The target is an SDR family NAD(P)-dependent oxidoreductase.

Target sequence: MTFPVLEGKVAIVTGAPMGMGESTAKLFAEAKAKVVIADFNEEKGCQVAEEIKAAGGEATFVKVDISNSEQVQEMVTFTVETYGKRVATQNMSTVT

Starting minibinder sequence: MRLRKKDPKRWAIRPEGDTSPPFYAQFDENVLRIHFSESADMYLPPPDIEDLEELLEEIARIFEALLRRLFPGRPVRLRITRLD

Predicted complex (target, then binder):
Amino acid sequence: MTFPVLEGKVAIVTGAPMGMGESTAKLFAEAKAKVVIADFNEEKGCQVAEEIKAAGGEATFVKVDISNSEQVQEMVTFTVETYGKRVATQNMSTVT
Amino acid sequence: MRLRKKDPKRWAIRPEGDTSPPFYAQFDENVLRIHFSESADMYLPPPDIEDLEELLEEIARIFEALLRRLFPGRPVRLRITRLD
Repeated sequence: MTFPVLEGKVAIVTGAPMGMGESTAKLFAEAKAKVVIADFNEEKGCQVAEEIKAAGGEATFVKVDISNSEQVQEMVTFTVETYGKRVATQNMSTVT
Repeated sequence: MRLRKKDPKRWAIRPEGDTSPPFYAQFDENVLRIHFSESADMYLPPPDIEDLEELLEEIARIFEALLRRLFPGRPVRLRITRLD
């Protein structure tokens, strides 16, 4: 059992369809992080994301070529904008 | 004349003692990156600077839990050491 010490945070994990990456992604989701599985292998990446969701966690998959630094940077930027700032903005918009 | 002051900040998250650190963290204004194996990285949104060390401590506690699951019977205590 893990504490929810990462609640409200997002973590992007590369290499997650394999051993250490898969275990790390699941443990961060147990700590209540929203986990983004970023990998080129869509079949395996989606499978890990679904396993996390089936265990009660929050996860999604993004197909990315990890060797392409521009794609990685775009993914990181998109994730920060989606989970870091947009959640707070939506709460504010509900009042007005 | 000072050399580069814009290099990313780096930390090791490693067992106490003289063993090689198993994990590295690298922080710049755009991303906190954690190398936790040769084939796996983790990226988090950058925290405010004043929250960085607290976040790194929380991550170290999670990695201790991971190591206890993978290698039961080996008590592991991780500490964070700045490399620059």

All structures and binding effects here are model predictions, and experiments might show something different.

## Variant 1: Tyr43Gln

Tyr43Gln in the binder's fourth strand was predicted to destabilize the complex greatly. Tyr43 had formed a backbone hydrogen bond with target Ile12 and packed against Ile12, Thr14 and Val76. With glutamine, no reliable binding pose emerged, suggesting that a flexible amide cannot replace the ring on this largely nonpolar surface.

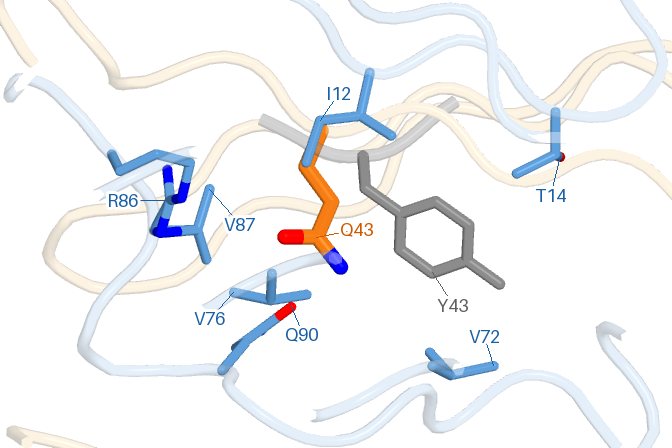
Tyr43Gln near target Ile12, Thr14, Val72 and Val76, with the old side chain gray, the new one orange and target residues blue. Each close-up shows one of several predicted models, with close polar atoms joined by dashes; the text counts only contacts that most of the models share.

## Variant 2: Ile62Ala

Ile62Ala, in the binder's first helix, lowered predicted affinity. Isoleucine had rested against a hydrophobic patch of target Val5, Leu6, Leu27, Phe28 and Ala31. Alanine probably left this patch underfilled, and the binder's placement became uncertain.

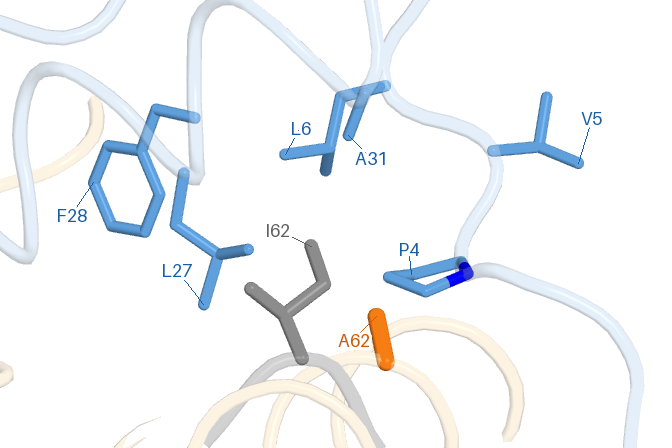
Ile62Ala beside target Val5, Leu6, Leu27, Phe28 and Ala31.

## Variant 3: Ile62Trp

Ile62Trp brought a large predicted loss, again without a dependable pose. Tryptophan is hydrophobic, but its rigid ring was probably too bulky for the space isoleucine had occupied.

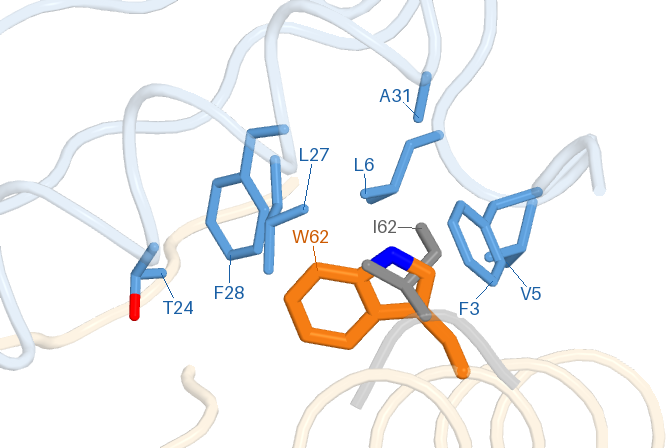
Ile62Trp among target Phe3, Val5, Leu6, Leu27 and Phe28.

## Variant 4: Glu58Asp/Ile62Val/Ala65Arg

Glu58Asp/Ile62Val/Ala65Arg was predicted to stabilize the complex and became the best design so far. Asp58 kept glutamate's contact with target Val5. Val62 retained target Leu6, Leu27 and Phe28, trading Val5 and Ala31 for Phe3. Where Ala65 had only grazed target Leu27, the longer arginine packed against Leu27 and Phe3. Elsewhere, binder Ser37 gained target Met20, while binder Met42 lost target Val13. The helix may have fitted better, but no single substitution can be credited.

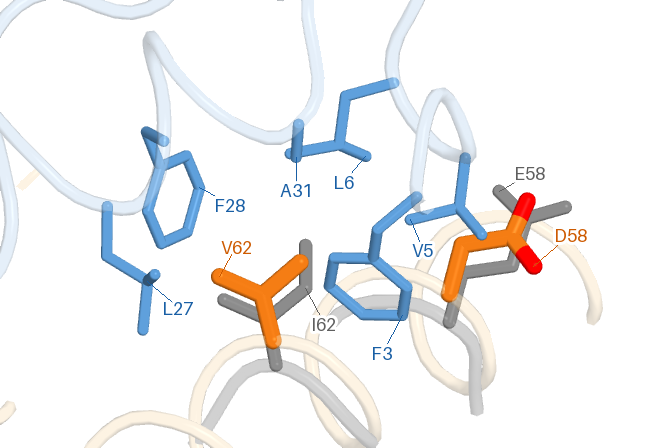
Ile62Val and Glu58Asp with target Phe3, Val5, Leu6, Leu27, Phe28 and Ala31.

## Variant 5: Arg61Trp

Arg61Trp left predicted affinity essentially unchanged and was not kept. Tryptophan packed against target Phe3 and Val5, which arginine had only brushed. However, binder Val62 lost Phe3, so one contact may simply have replaced another.

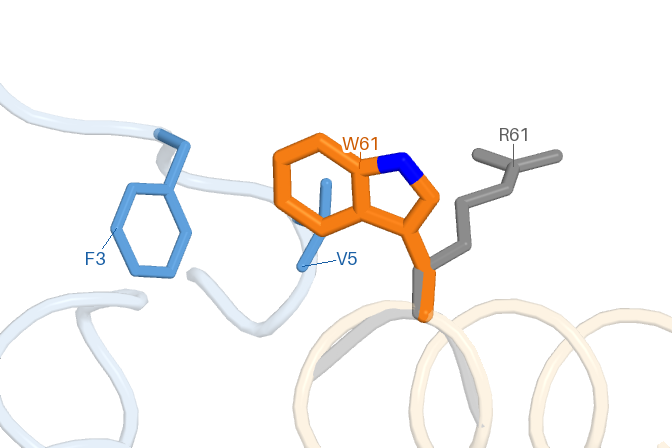
Arg61Trp next to target Phe3 and Val5.

## Variant 6: Tyr43His/Ile59Pro/Leu66Thr

Predicted affinity was far lower with Tyr43His/Ile59Pro/Leu66Thr. In the best design so far, Tyr43 lay against target Ile12, Thr14 and Val72, Ile59 against Phe28, and Leu66 against Ser23, Thr24 and Leu27. The variant had no reliable pose. Histidine and threonine add polarity and proline disrupts helices, so any of them could have contributed.

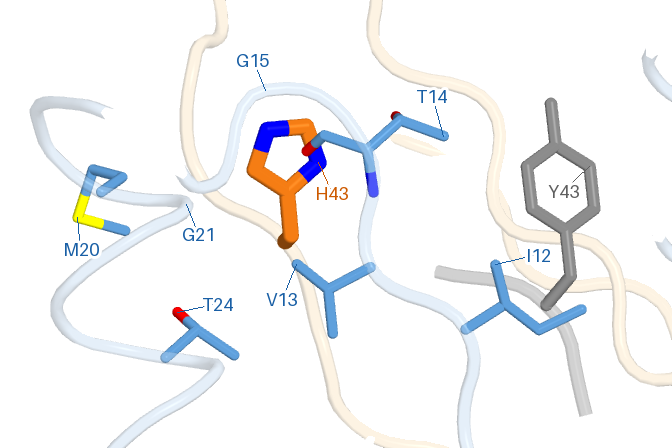
Tyr43His, with the variant laid onto the earlier design's pose, near target Ile12, Val13, Thr14 and Gly15.

## Variant 7: Arg69Ala

Arg69Ala was about neutral for predicted affinity and was not retained. It removed the helix's salt bridge to target Glu30, while binder Met42 regained target Val13 and binder Leu66 lost target Thr24. The salt bridge apparently added little, as is common when water competes for charged groups.

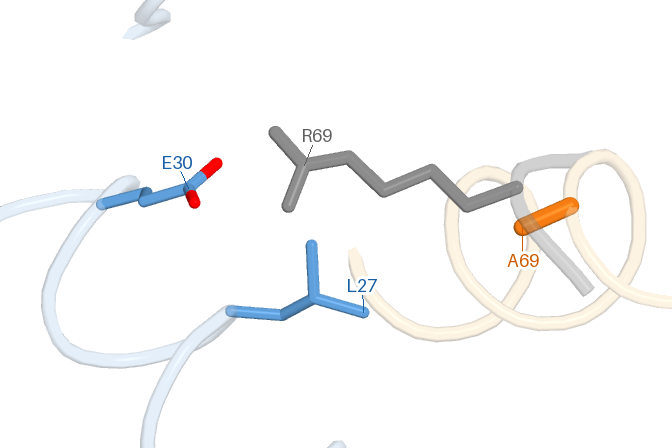
Arg69Ala opposite target Leu27 and Glu30.

## Variant 8: Tyr43Val

Tyr43Val caused a large predicted loss and left the pose uncertain. Valine is nonpolar and well suited to strands, but it probably could not span target Ile12, Thr14 and Val72 as the ring had.

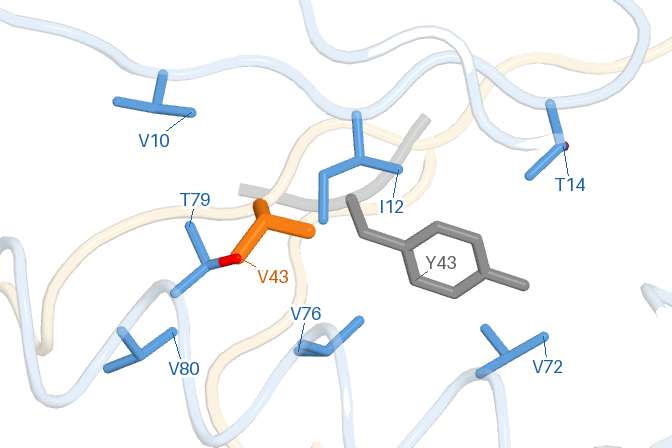
Tyr43Val near target Ile12, Thr14, Val72 and Val76.

## Variant 9: Tyr43Ala

Tyr43Ala was also predicted to destabilize the complex severely, with no trustworthy pose. Alanine can in principle make the same backbone hydrogen bond to target Ile12, so the repeated losses here point to tyrosine's side chain as the important feature.

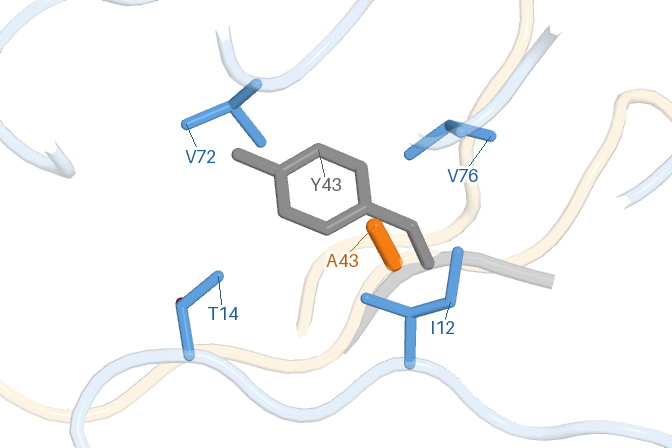
Tyr43Ala facing target Ile12, Thr14, Val72 and Val76.

## Variant 10: Asp48Arg

Asp48Arg gave a predicted gain and joined the best design so far. Neither residue at this binder loop position touched the target consistently, so contacts do not explain the result. Reversing the charge might have affected the loop's shape or longer-range electrostatics.

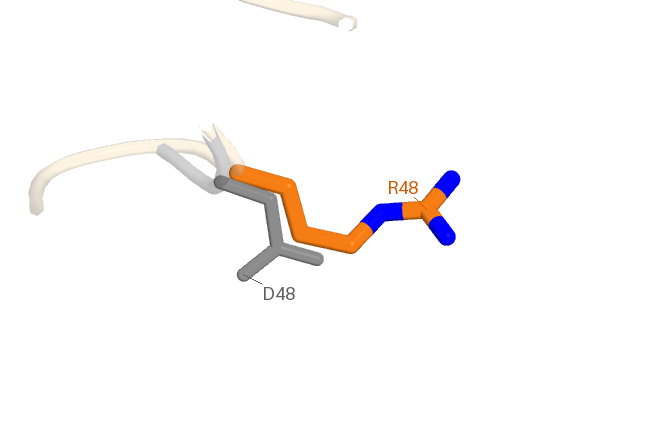
Asp48Arg, with no target residue close enough to be drawn.

## Variant 11: Met42Ile

With Met42Ile, predicted affinity held about steady, and methionine stayed. This strand position kept target Phe28 and exchanged Ala11 for Thr24. Binder Leu70 gained target Met20, while binder Phe36, Ser37 and Phe63 lost target Gly21, Met20 and Thr24, respectively. The packing seems to have rearranged without net benefit.

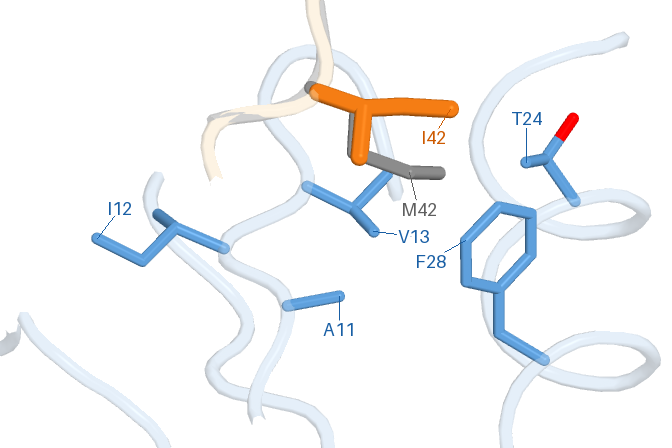
Met42Ile beside target Ala11, Val13, Thr24 and Phe28.

## Variant 12: Val62Thr

Val62Thr made no appreciable difference to predicted affinity and was set aside. Threonine preserved valine's contacts with target Leu6, Leu27 and Phe28 and also reached Phe3. The two side chains have similar branched shapes, suggesting that fit mattered more here than strict hydrophobicity.

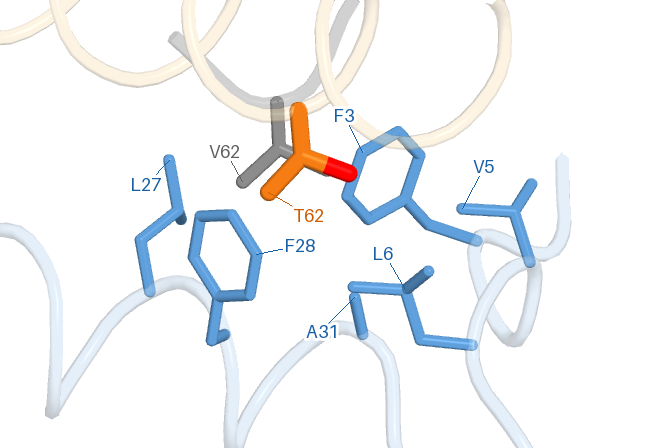
Val62Thr against target Phe3, Leu6, Leu27 and Phe28.

## Variant 13: Met1Gln/Phe23Leu/Leu44Trp

Met1Gln/Phe23Leu/Leu44Trp sharply lowered predicted affinity. Binder position 1 made no lasting contact in either form, and Leu23 lost phenylalanine's light touch on target Met20. Leu44 had packed on target Ala11, whereas tryptophan also reached Leu6, Val10 and Phe28. Binder Met42 shifted from target Ala11 to Val13, Ser37 lost target Met20, and Arg65 gained target Leu27. The large ring may have crowded the paired strands, although its effect was not isolated.

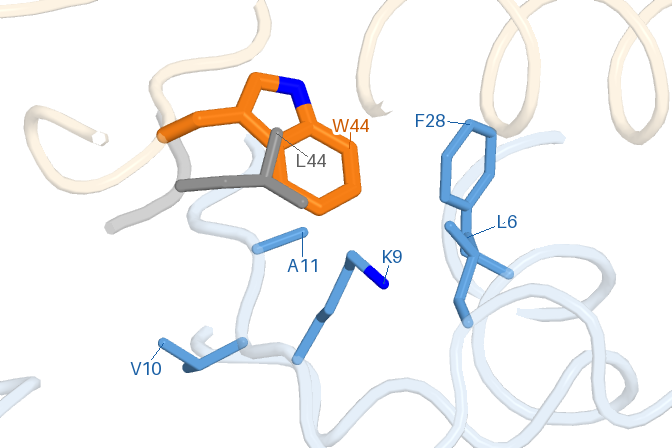
Leu44Trp among target Leu6, Val10, Ala11 and Phe28.

## Variant 14: Ser37Gln

A large predicted loss followed Ser37Gln in the binder's third strand. Serine had sat against target Met20, and glutamine yielded no dependable pose. There may be room for only a small side chain here.

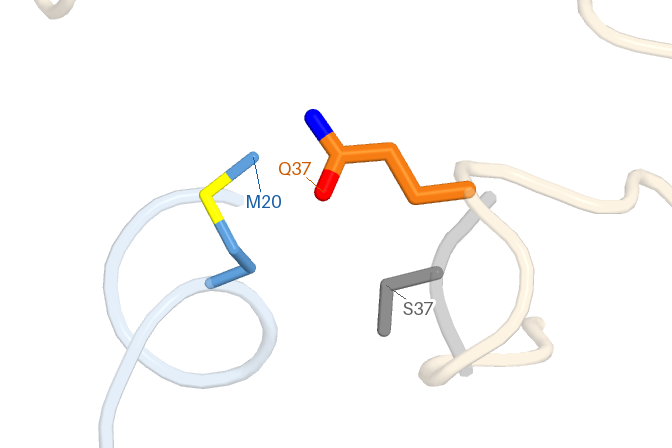
Ser37Gln next to target Met20.

## Variant 15: Val62Met

Val62Met was predicted to destabilize the complex strongly. Methionine kept target Leu6, Leu27 and Phe28 and added Val5 and Ala31, but binder Tyr43 lost target Thr14 and binder Leu66 lost target Leu27. Since the similarly sized isoleucine had been accommodated earlier, methionine's longer, unbranched shape may have disturbed the surrounding fit.

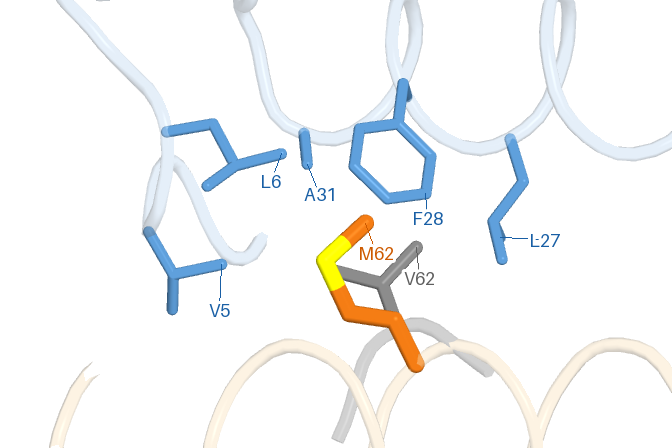
Val62Met with target Val5, Leu6, Leu27, Phe28 and Ala31.

## Variant 16: Leu66Val

Leu66Val raised predicted affinity and was carried forward. Valine kept target Ser23, Thr24 and Leu27 but gave up Met20. Binder Leu70 now packed against target Met20 and Ser23, and binder Val62 reached target Ala31. The shorter side chain probably let the binder's helix settle more snugly against the target's.

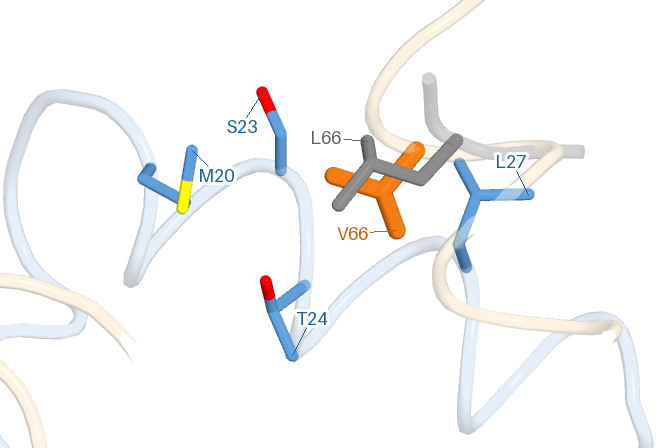
Leu66Val facing target Met20, Ser23, Thr24 and Leu27.

## Variant 17: Ile59Ala

Predicted affinity fell steeply with Ile59Ala. Alanine still touched target Phe28, but binder Phe36 lost target Met20, Gly21 and Thr24. Isoleucine's bulk may therefore support the packing that holds the binder's helix and sheet against the target together.

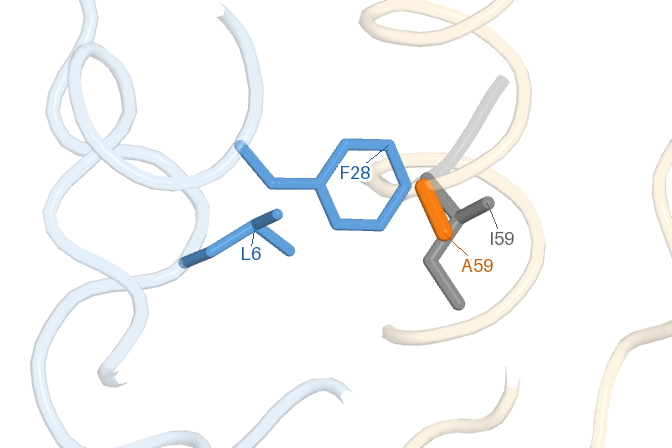
Ile59Ala near target Leu6 and Phe28.

## Variant 18: Asp41Ser

Asp41Ser, in the binder's fourth strand, gave a predicted loss. Serine preserved aspartate's hydrogen bonds with target Thr14, including the one between backbones, so the contacts leave this result unexplained.

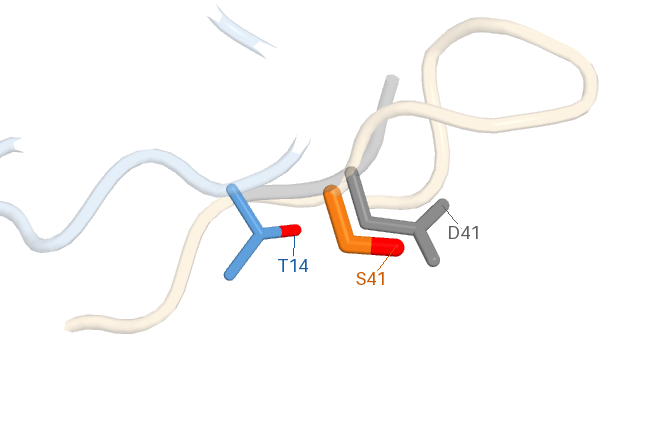
Asp41Ser beside target Thr14.

## Variant 19: His35Thr/Leu55Asp/Leu70Phe

His35Thr/Leu55Asp/Leu70Phe had much lower predicted affinity. Binder position 35 had no stable target contact before or after. Asp55 replaced leucine's packing against target Lys9 with a salt bridge, and Phe70 added target Gly19 to leucine's contacts with Met20 and Ser23. The cost of shielding a charge from water or fitting a larger ring may have outweighed these additions, but the substitutions cannot be separated.

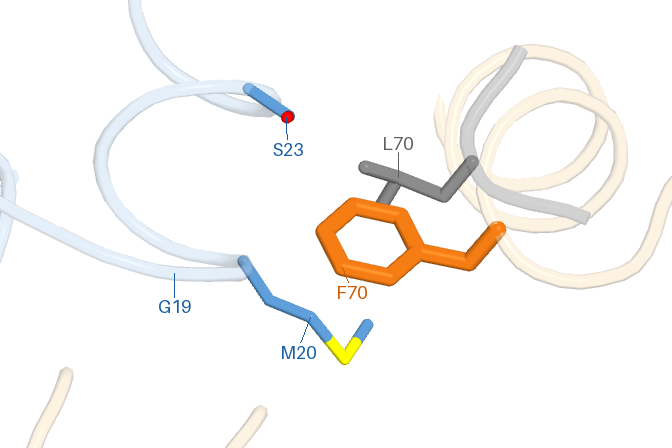
Leu70Phe near target Gly19, Met20 and Ser23.

## The resulting design

The best design overall was variant 16, carrying Asp48Arg/Glu58Asp/Ile62Val/Ala65Arg/Leu66Val. Its interface was modelled with confidence, and its predicted affinity was far higher than that of the starting design.

Final sequence: MRLRKKDPKRWAIRPEGDTSPPFYAQFDENVLRIHFSESADMYLPPPRIEDLEELLEDIARVFERVLRRLFPGRPVRLRITRLD

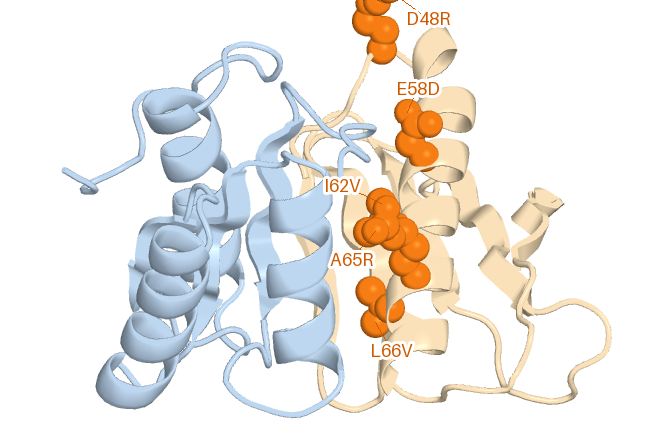
The whole final complex, with the target pale blue, the binder pale orange and side chains that differ from the start shown as orange spheres.

## What the predictions favor

The predictions favor a binder strand paired with target Ile12 and Thr14, with Asp41 preferred over serine and Tyr43 covering target Ile12, Thr14 and Val72. No replacement tried for that tyrosine preserved a reliable pose. Position 42 accepts methionine or isoleucine against target Phe28. On the neighboring strand, Phe36 and a small Ser37 meet the target around Met20.

Along the binder's helix, the predictions favor Ile59 against target Phe28 and compact, branched side chains beyond it: valine or threonine at 62 against target Leu6, Leu27 and Phe28, and valine at 66 against Ser23, Thr24 and Leu27. Arginine is favored at loop position 48 for unclear reasons, while Asp58 and Arg65 have support only in combination with Val62.

The changes to avoid are shrinking Ile59 or position 62 to alanine, placing methionine or tryptophan at 62, and lengthening Ser37 to glutamine. Extra contacts alone were a poor guide: tryptophan at 61 brought no predicted gain, and the salt bridge to target Glu30 appeared dispensable.